Biochemist: The target is a bacterial MIP18 family-like domain-containing protein.

Target sequence: MSGKPYKMNSNNLKEKIMETLHKVIDPETGIDVVSMGLIKKLEVTDDEKVELIFSPSMPTCPLGFKLAFDIRNAISQVEGVRQIDMQVTDFIYADKLNQILSEVDRTL

Starting minibinder: SLKDEFIRRAEKMKSATEKFSFLAMALMPARDAGDKEAIRNAGEAMEYIVEKYARNDLLMRLAAKVMKRKFQ

Structure prediction before any mutation:
């Protein structure tokens, strides 16, 4: 019994999330959002809550809303994710986009 | 019409989230300028695009409703 946690630990879930985020492609570059360095923070808590910070490549990125939604959708499809707390930074409409994401988190 | 022009431009985008992103980026400057006609037409275009391309996408449907309620 001792030394064998029954549930998947947060590091294993974090690795699955990173794997799926590598599939989210910025259509302007053809490069995934992880390789472009757009994921500034990714942590998974012991209660399977995902904490993520996304920053588009420039403050006026015309794809800021698209990429944020693609990232959230990709994470939501990972088995074991219970909650997503996503924040957007370094984007001209970060405040408005974060309000949308917060409302979605409360409803879903 | 202006709504039809927003739709025509959005239709050129490849994915539903790209179409949404285009319309969101059109709506925000219109709101800042107080351009009520552009706000209304961009918002209606967004509703049309979400219904046509994302009707089963709960995230995008809710996002469009929040944009209409809070940012127009």
């Amino acid at each position: 019994m001792s030394g064998k946690p029954y549930k998947m630990n947060s590091n294993n879930l974090k690795e699955k999330i990173m794997e799926t985020l590598h599939k989210v492609i910025d259509p302007e570059t053809g490069i995934d959002v992880v390789s472009m360095g757009l994921i500034k923070k990714l942590e998974v808590t012991d209660d399977e809550k995902v904490e993520l910070i996304f920053s588009p490549s420039m403050p006026t990125c015309p794809l800021g809303f698209k990429l944020a939604f693609d990232i959230r959708n990709a994470i939501s499809q990972v088995e074991g994710v219970r909650q997503i707390d996503m924040q957007v930074t370094d984007f001209i409409y970060a405040d408005k986009l974060n309000q949308i994401l917060s409302e979605v988190d409360r409803t879903l | 019409s202006l709504k039809d022009e927003f739709i025509r431009r959005a239709e050129k985008m490849k994915s539903a989230t790209e179409k949404f992103s285009f319309l969101a980026m059109a709506l925000m400057p219109a709101r800042d300028a107080g351009d009520k006609e552009a706000i209304r037409n961009a918002g209606e275009a967004m509703e049309y695009i979400v219904e046509k391309y994302a009707r089963n996408d709960l995230l995008m449907r809710l996002a469009a409703k929040v944009m209409k309620r809070k940012f127009q």

Structural biologist: All structures and binding effects here are predictions from computer-built interfaces, not measurements.

Biochemist: What does the binder replacement p.Leu62Gln do?

Structural biologist: It comes out behind in the prediction. Leu62, in helix 4, rests against target Val104 and Thr107. Glutamine keeps only Val104, and binder Leu58 loses target Leu108. A polar amide probably suits this greasy patch less well.

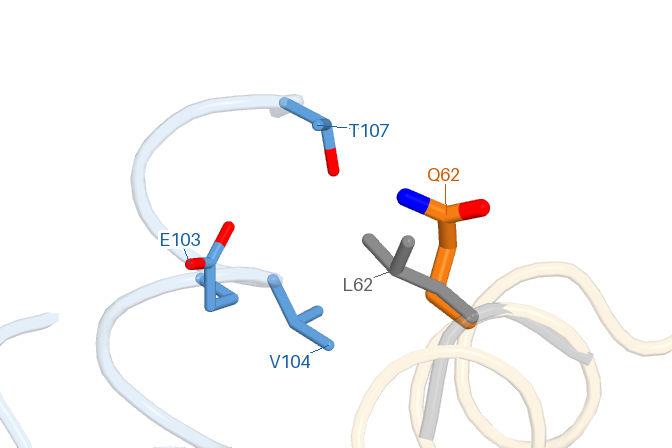
Binder p.Leu62Gln near target Glu103, Val104 and Thr107, with the old side chain gray, the new one orange and target residues blue. Throughout, dashed lines are the polar contacts of just the one model drawn; only those that persist from model to model count as bonds in the text.

Biochemist: And p.Ala24Leu, in helix 2?

Structural biologist: That is predicted to destabilize the complex greatly. Alanine touches target Phe65, and leucine also reaches Phe69, but binder Ser15 and Phe71 lose contacts elsewhere. The added bulk may disturb a close fit.

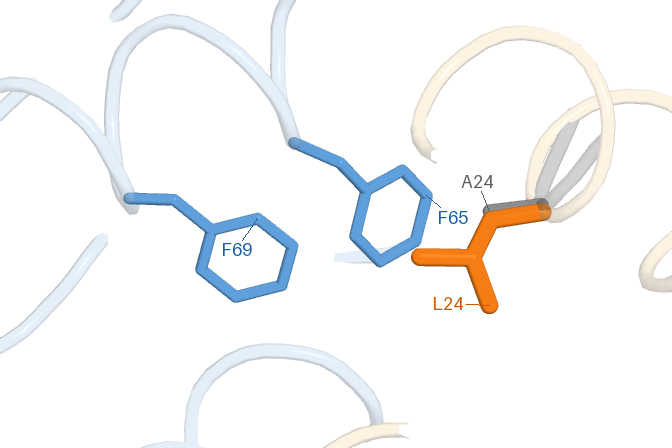
Binder p.Ala24Leu beside target Phe65 and Phe69.

Biochemist: How does p.Ser15Ile fare?

Structural biologist: Far behind in the prediction. This loop serine hydrogen-bonds to target Lys66. Isoleucine has no hydroxyl and only grazes the lysine, which likely explains some of the loss.

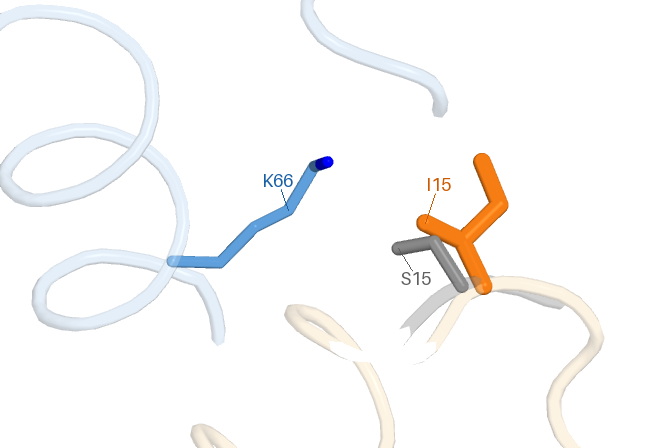
Binder p.Ser15Ile near target Lys66.

Biochemist: What about p.Met25Leu?

Structural biologist: The prediction puts it well behind. Both helix 2 side chains meet target Pro62, Phe65 and Tyr93, but with leucine, binder Ser15 and Ser21 lose hydrogen bonds to target Lys66. Perhaps flexible methionine fits where a branched chain shifts the helix.

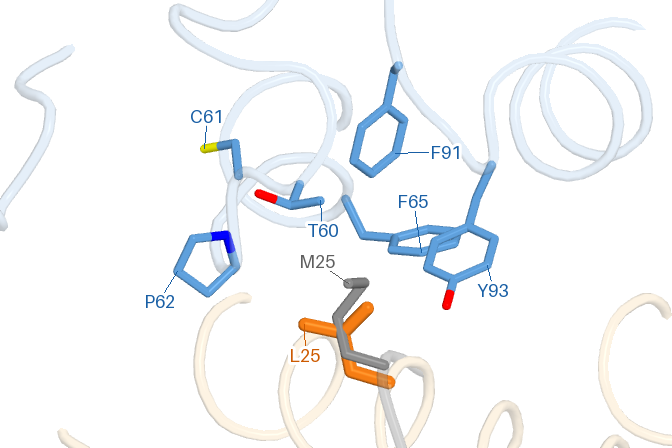
Binder p.Met25Leu with target Thr60, Cys61, Pro62, Phe65, Phe91 and Tyr93.

Biochemist: The next step is p.Thr17Glu.

Structural biologist: A large destabilization is predicted. Thr17, in helix 2, hydrogen-bonds to target Lys66 and Asp70, whereas the variant cannot be placed reliably. Glutamate is longer, cannot donate a hydrogen bond and may repel Asp70.

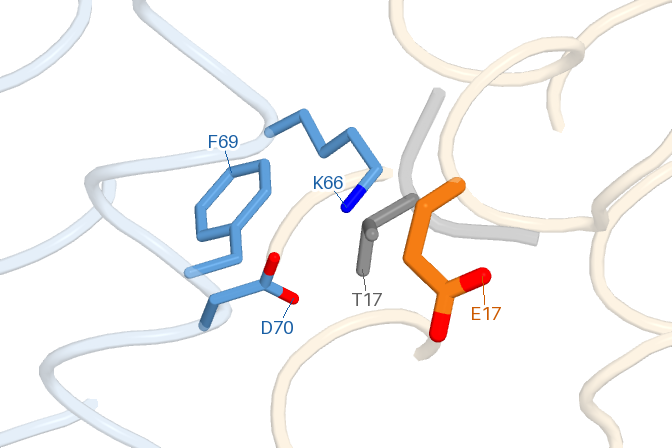
Binder p.Thr17Glu near target Lys66, Phe69 and Asp70.

Biochemist: And p.Phe20Asn?

Structural biologist: It falls far behind in the prediction. This helix 2 ring lies against target Phe65 and Phe69. With asparagine the binding arrangement is uncertain, plausibly because a small polar group cannot cover those aromatic faces.

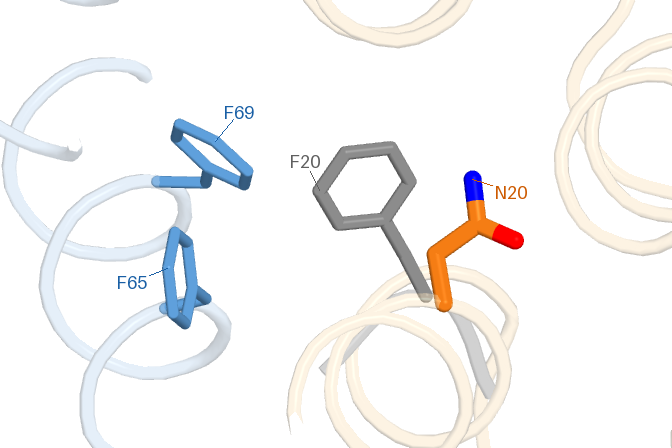
Binder p.Phe20Asn, overlaid on the parent's pose, beside target Phe65 and Phe69.

Biochemist: What happens with p.Leu62Trp?

Structural biologist: The complex is predicted to be much less stable, and its geometry is doubtful. Tryptophan is hydrophobic, but probably too bulky for leucine's place against target Val104 and Thr107.

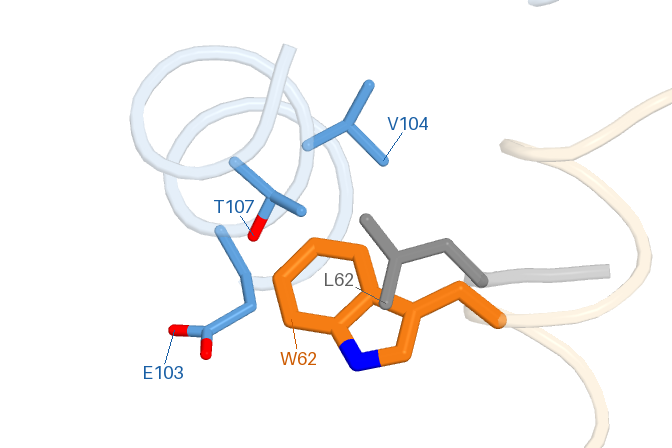
Binder p.Leu62Trp, overlaid on the parent's pose, near target Glu103, Val104 and Thr107.

Biochemist: And p.Ala63Leu, one residue along?

Structural biologist: That also comes out far behind in the prediction. Alanine sits against target Phe69, and leucine yields no dependable model. I suspect there is too little room.

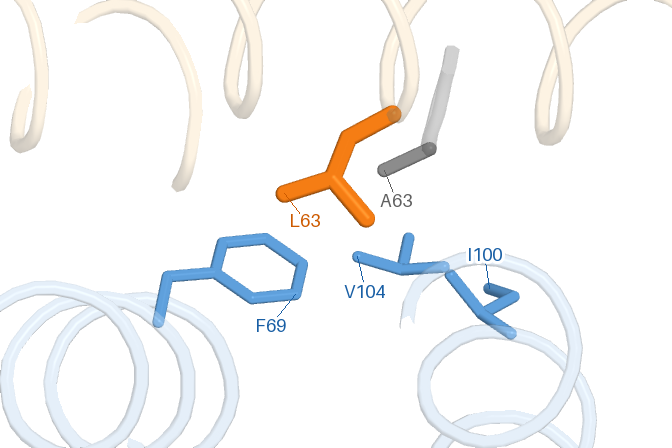
Binder p.Ala63Leu with target Phe69, Ile100 and Val104.

Biochemist: How about p.Arg69Lys, in the loop after helix 4?

Structural biologist: It is predicted to stabilize the complex, so it enters the parent sequence. Arginine forms a salt bridge with target Glu103, while lysine holds no lasting target contact. Binder Met25 gains target Phe91, but the contacts offer no clear explanation.

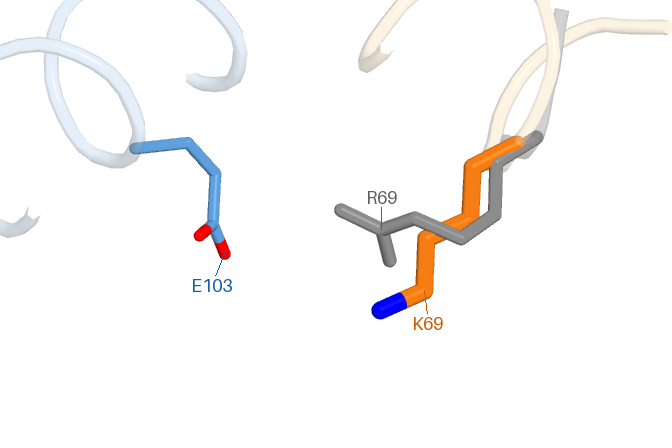
Binder p.Arg69Lys near target Glu103.

Biochemist: On that background, what does p.Leu62Arg do?

Structural biologist: It lands far behind in the prediction, with no trustworthy placement. Target Glu103 is nearby, but a long, charged chain seems a poor substitute for leucine against target Val104 and Thr107.

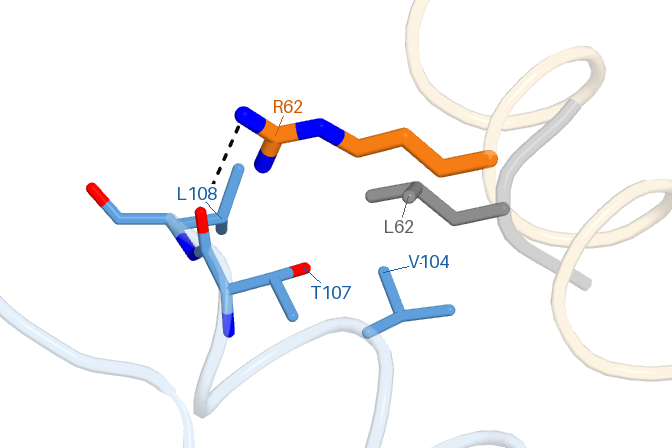
Binder p.Leu62Arg near target Val104, Thr107 and Leu108.

Biochemist: And p.Thr17Tyr?

Structural biologist: It is predicted to destabilize the complex severely, and the binder's position is unresolved. Tyrosine keeps a hydroxyl, but probably holds it too far out to reproduce threonine's bonds to target Lys66 and Asp70.

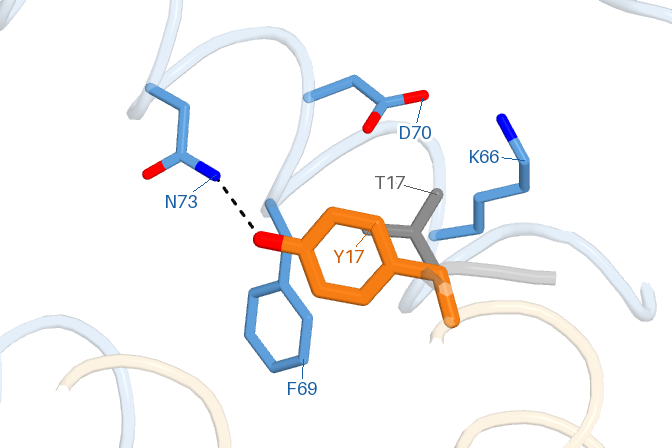
Binder p.Thr17Tyr with target Lys66, Phe69, Asp70 and Asn73.

Biochemist: What about p.Ala63Gly?

Structural biologist: This comes out ahead in the prediction and is carried forward. Glycine gives up alanine's contact with target Phe69 and just brushes Ile100. Binder Met60 now meets that phenylalanine, binder Asp57 hydrogen-bonds to target Asn73, and binder Val66 reaches target Gln99, though some contacts go, including binder Met28 with target Phe65. Glycine usually costs helix stability, but here it may let helix 4 settle better, consistent with leucine being too large.

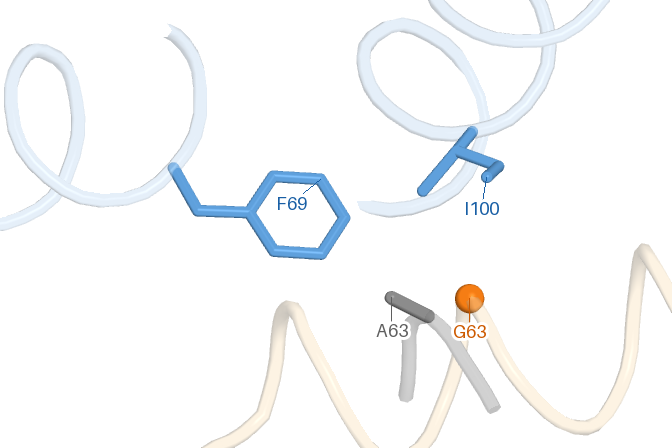
Binder p.Ala63Gly beside target Phe69 and Ile100.

Biochemist: Then p.Met28Phe, in helix 2?

Structural biologist: The prediction has it far behind. The ring keeps methionine's contacts with target Tyr93 and Lys96 and adds Phe65, while binder Met25 regains target Phe91. Those gains leave the result unexplained.

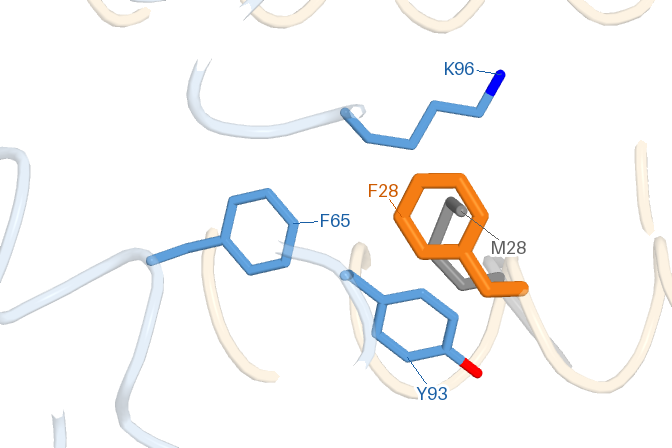
Binder p.Met28Phe with target Phe65, Tyr93 and Lys96.

Biochemist: How does p.Thr17Tyr behave in the current parent sequence?

Structural biologist: Again it is predicted to destabilize the complex greatly, without a reliable arrangement. Threonine now touches target Phe69 as well as bonding to Lys66 and Asp70, and the site still appears too tight for a ring.

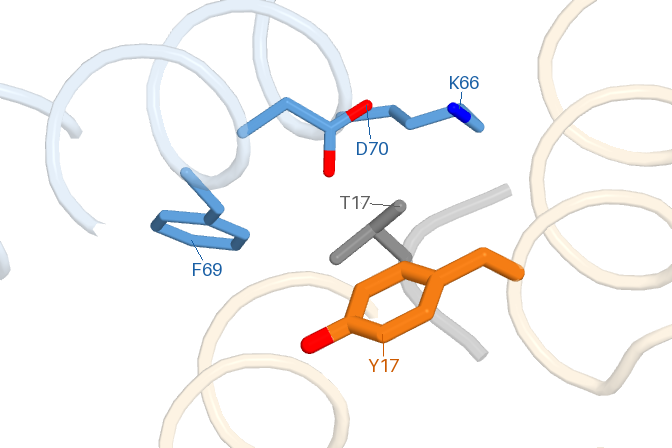
Binder p.Thr17Tyr near target Lys66, Phe69 and Asp70.

Biochemist: And p.Leu27Phe?

Structural biologist: The prediction is essentially level, so the parent sequence stays. Neither side chain at this helix 2 position engages the target consistently. Elsewhere, gains such as a salt bridge from binder Lys70 to target Glu103 may offset contacts lost by binder Val66 and Met67.

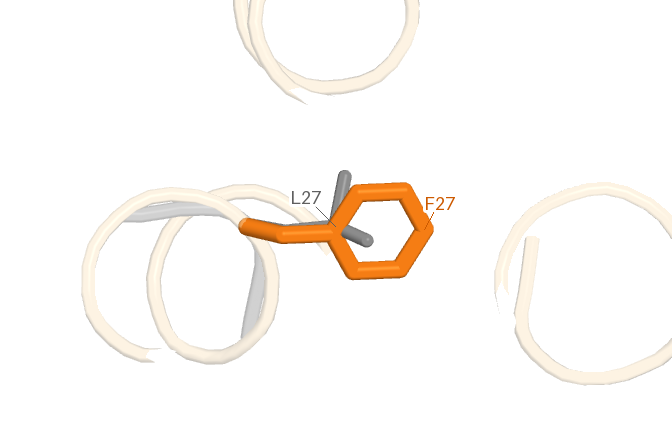
Binder p.Leu27Phe, with no target residue close enough to draw.

Biochemist: What does p.Leu58Asn do?

Structural biologist: It trails by a wide margin in the prediction. Leu58, in helix 4, lies against target Thr107 and Leu108. Asparagine leaves the docking uncertain, presumably because it removes hydrophobic cover there.

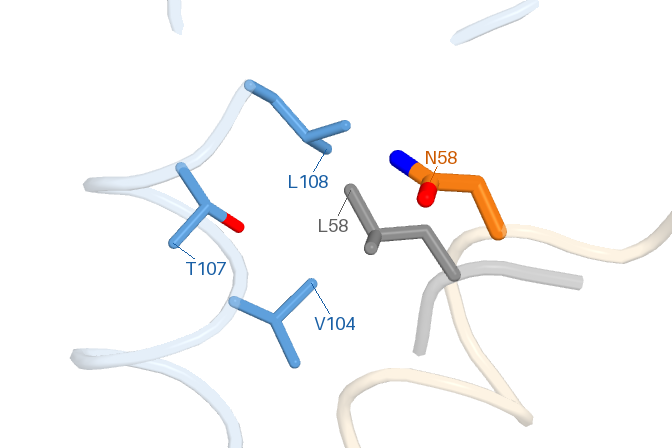
Binder p.Leu58Asn near target Val104, Thr107 and Leu108.

Biochemist: And p.Leu62Asn?

Structural biologist: Strong destabilization is predicted, again with an unreliable structure. Leucine now contacts target Glu103, Val104 and Thr107. Together with glutamine, tryptophan and arginine, this suggests that both leucine's size and its nonpolar character matter.

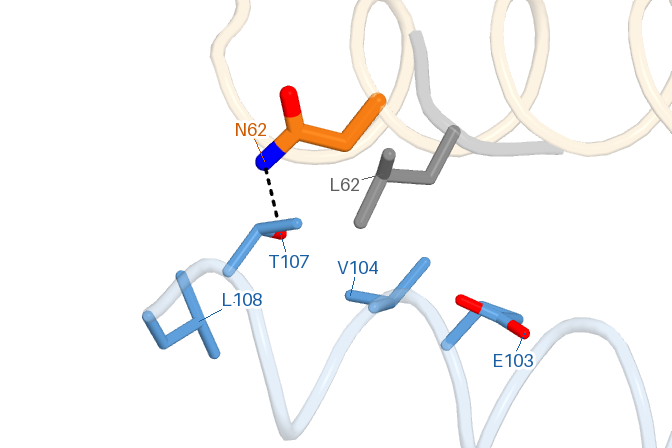
Binder p.Leu62Asn with target Glu103, Val104, Thr107 and Leu108.

Biochemist: How does p.Asp32Ala turn out?

Structural biologist: Far behind in the prediction, and the binder cannot be positioned with confidence. This helix 2 aspartate only skims target Tyr93, which hardly accounts for so large an effect. Its charge might matter near target Lys96, but that is conjecture.

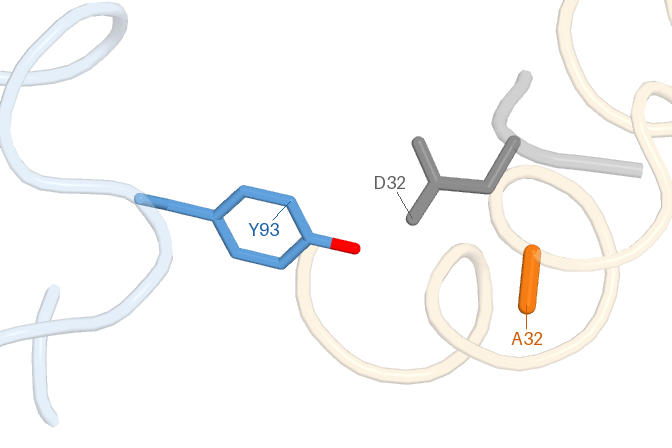
Binder p.Asp32Ala near target Tyr93.

Biochemist: And p.Pro29Glu?

Structural biologist: It comes out ahead in the prediction and joins the parent sequence. Both residues make only glancing contact with target Tyr93. However, binder Asp32 now hydrogen-bonds to that tyrosine and rests against it, and binder Met25 reaches target Phe91. Removing a proline from helix 2 may relax it and position those neighbors better.

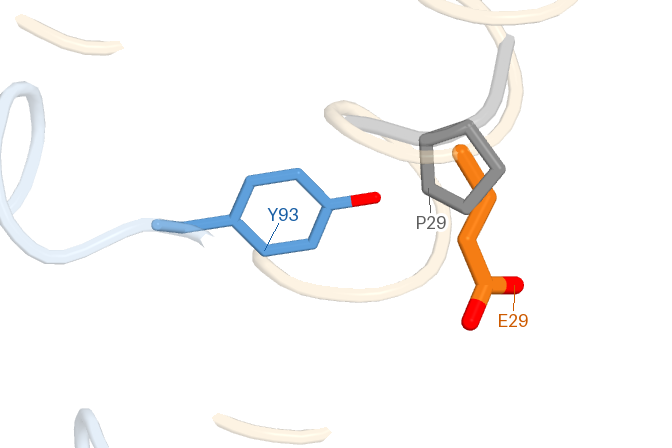
Binder p.Pro29Glu near target Tyr93.

Biochemist: Which design is best overall?

Structural biologist: The one carrying p.Pro29Glu + p.Ala63Gly + p.Arg69Lys. It comes out far ahead of the start in the prediction, with a confidently modelled interface.

Final sequence: SLKDEFIRRAEKMKSATEKFSFLAMALMEARDAGDKEAIRNAGEAMEYIVEKYARNDLLMRLGAKVMKKKFQ

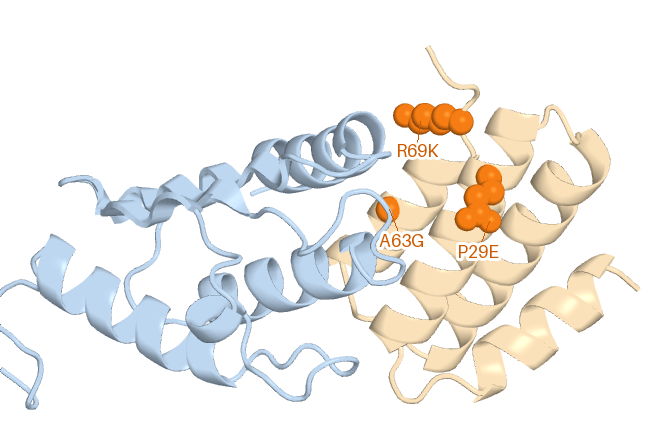
The final complex, with the target pale blue, the binder pale orange and side chains that differ from the start as orange spheres.

Biochemist: So what does this target want from a binder?

Structural biologist: The predictions favor closely fitted hydrophobic surfaces on helices 2 and 4. Binder Phe20 covers target Phe65 and Phe69, flexible Met25 and Met28 flank target Tyr93, and Leu58 and Leu62 cover the patch from target Val104 to Leu108. Binder Leu59, Val66 and Met67 also contribute contacts, though they are untested.

They also favor small residues at binder positions 24 and 63, and short hydroxyl side chains at 15 and 17, facing target Lys66 and, for Thr17, Asp70. Near target Tyr93, they prefer binder Asp32, with glutamate over proline at 29. Lysine is preferred to arginine at binder position 69, for unclear reasons.

They disfavor extra bulk at binder positions 17, 24, 62 and 63, polar replacements at 20, 58 and 62, and trading the methionines at 25 and 28 for the stiffer side chains tried. An added contact alone does not promise better predicted binding.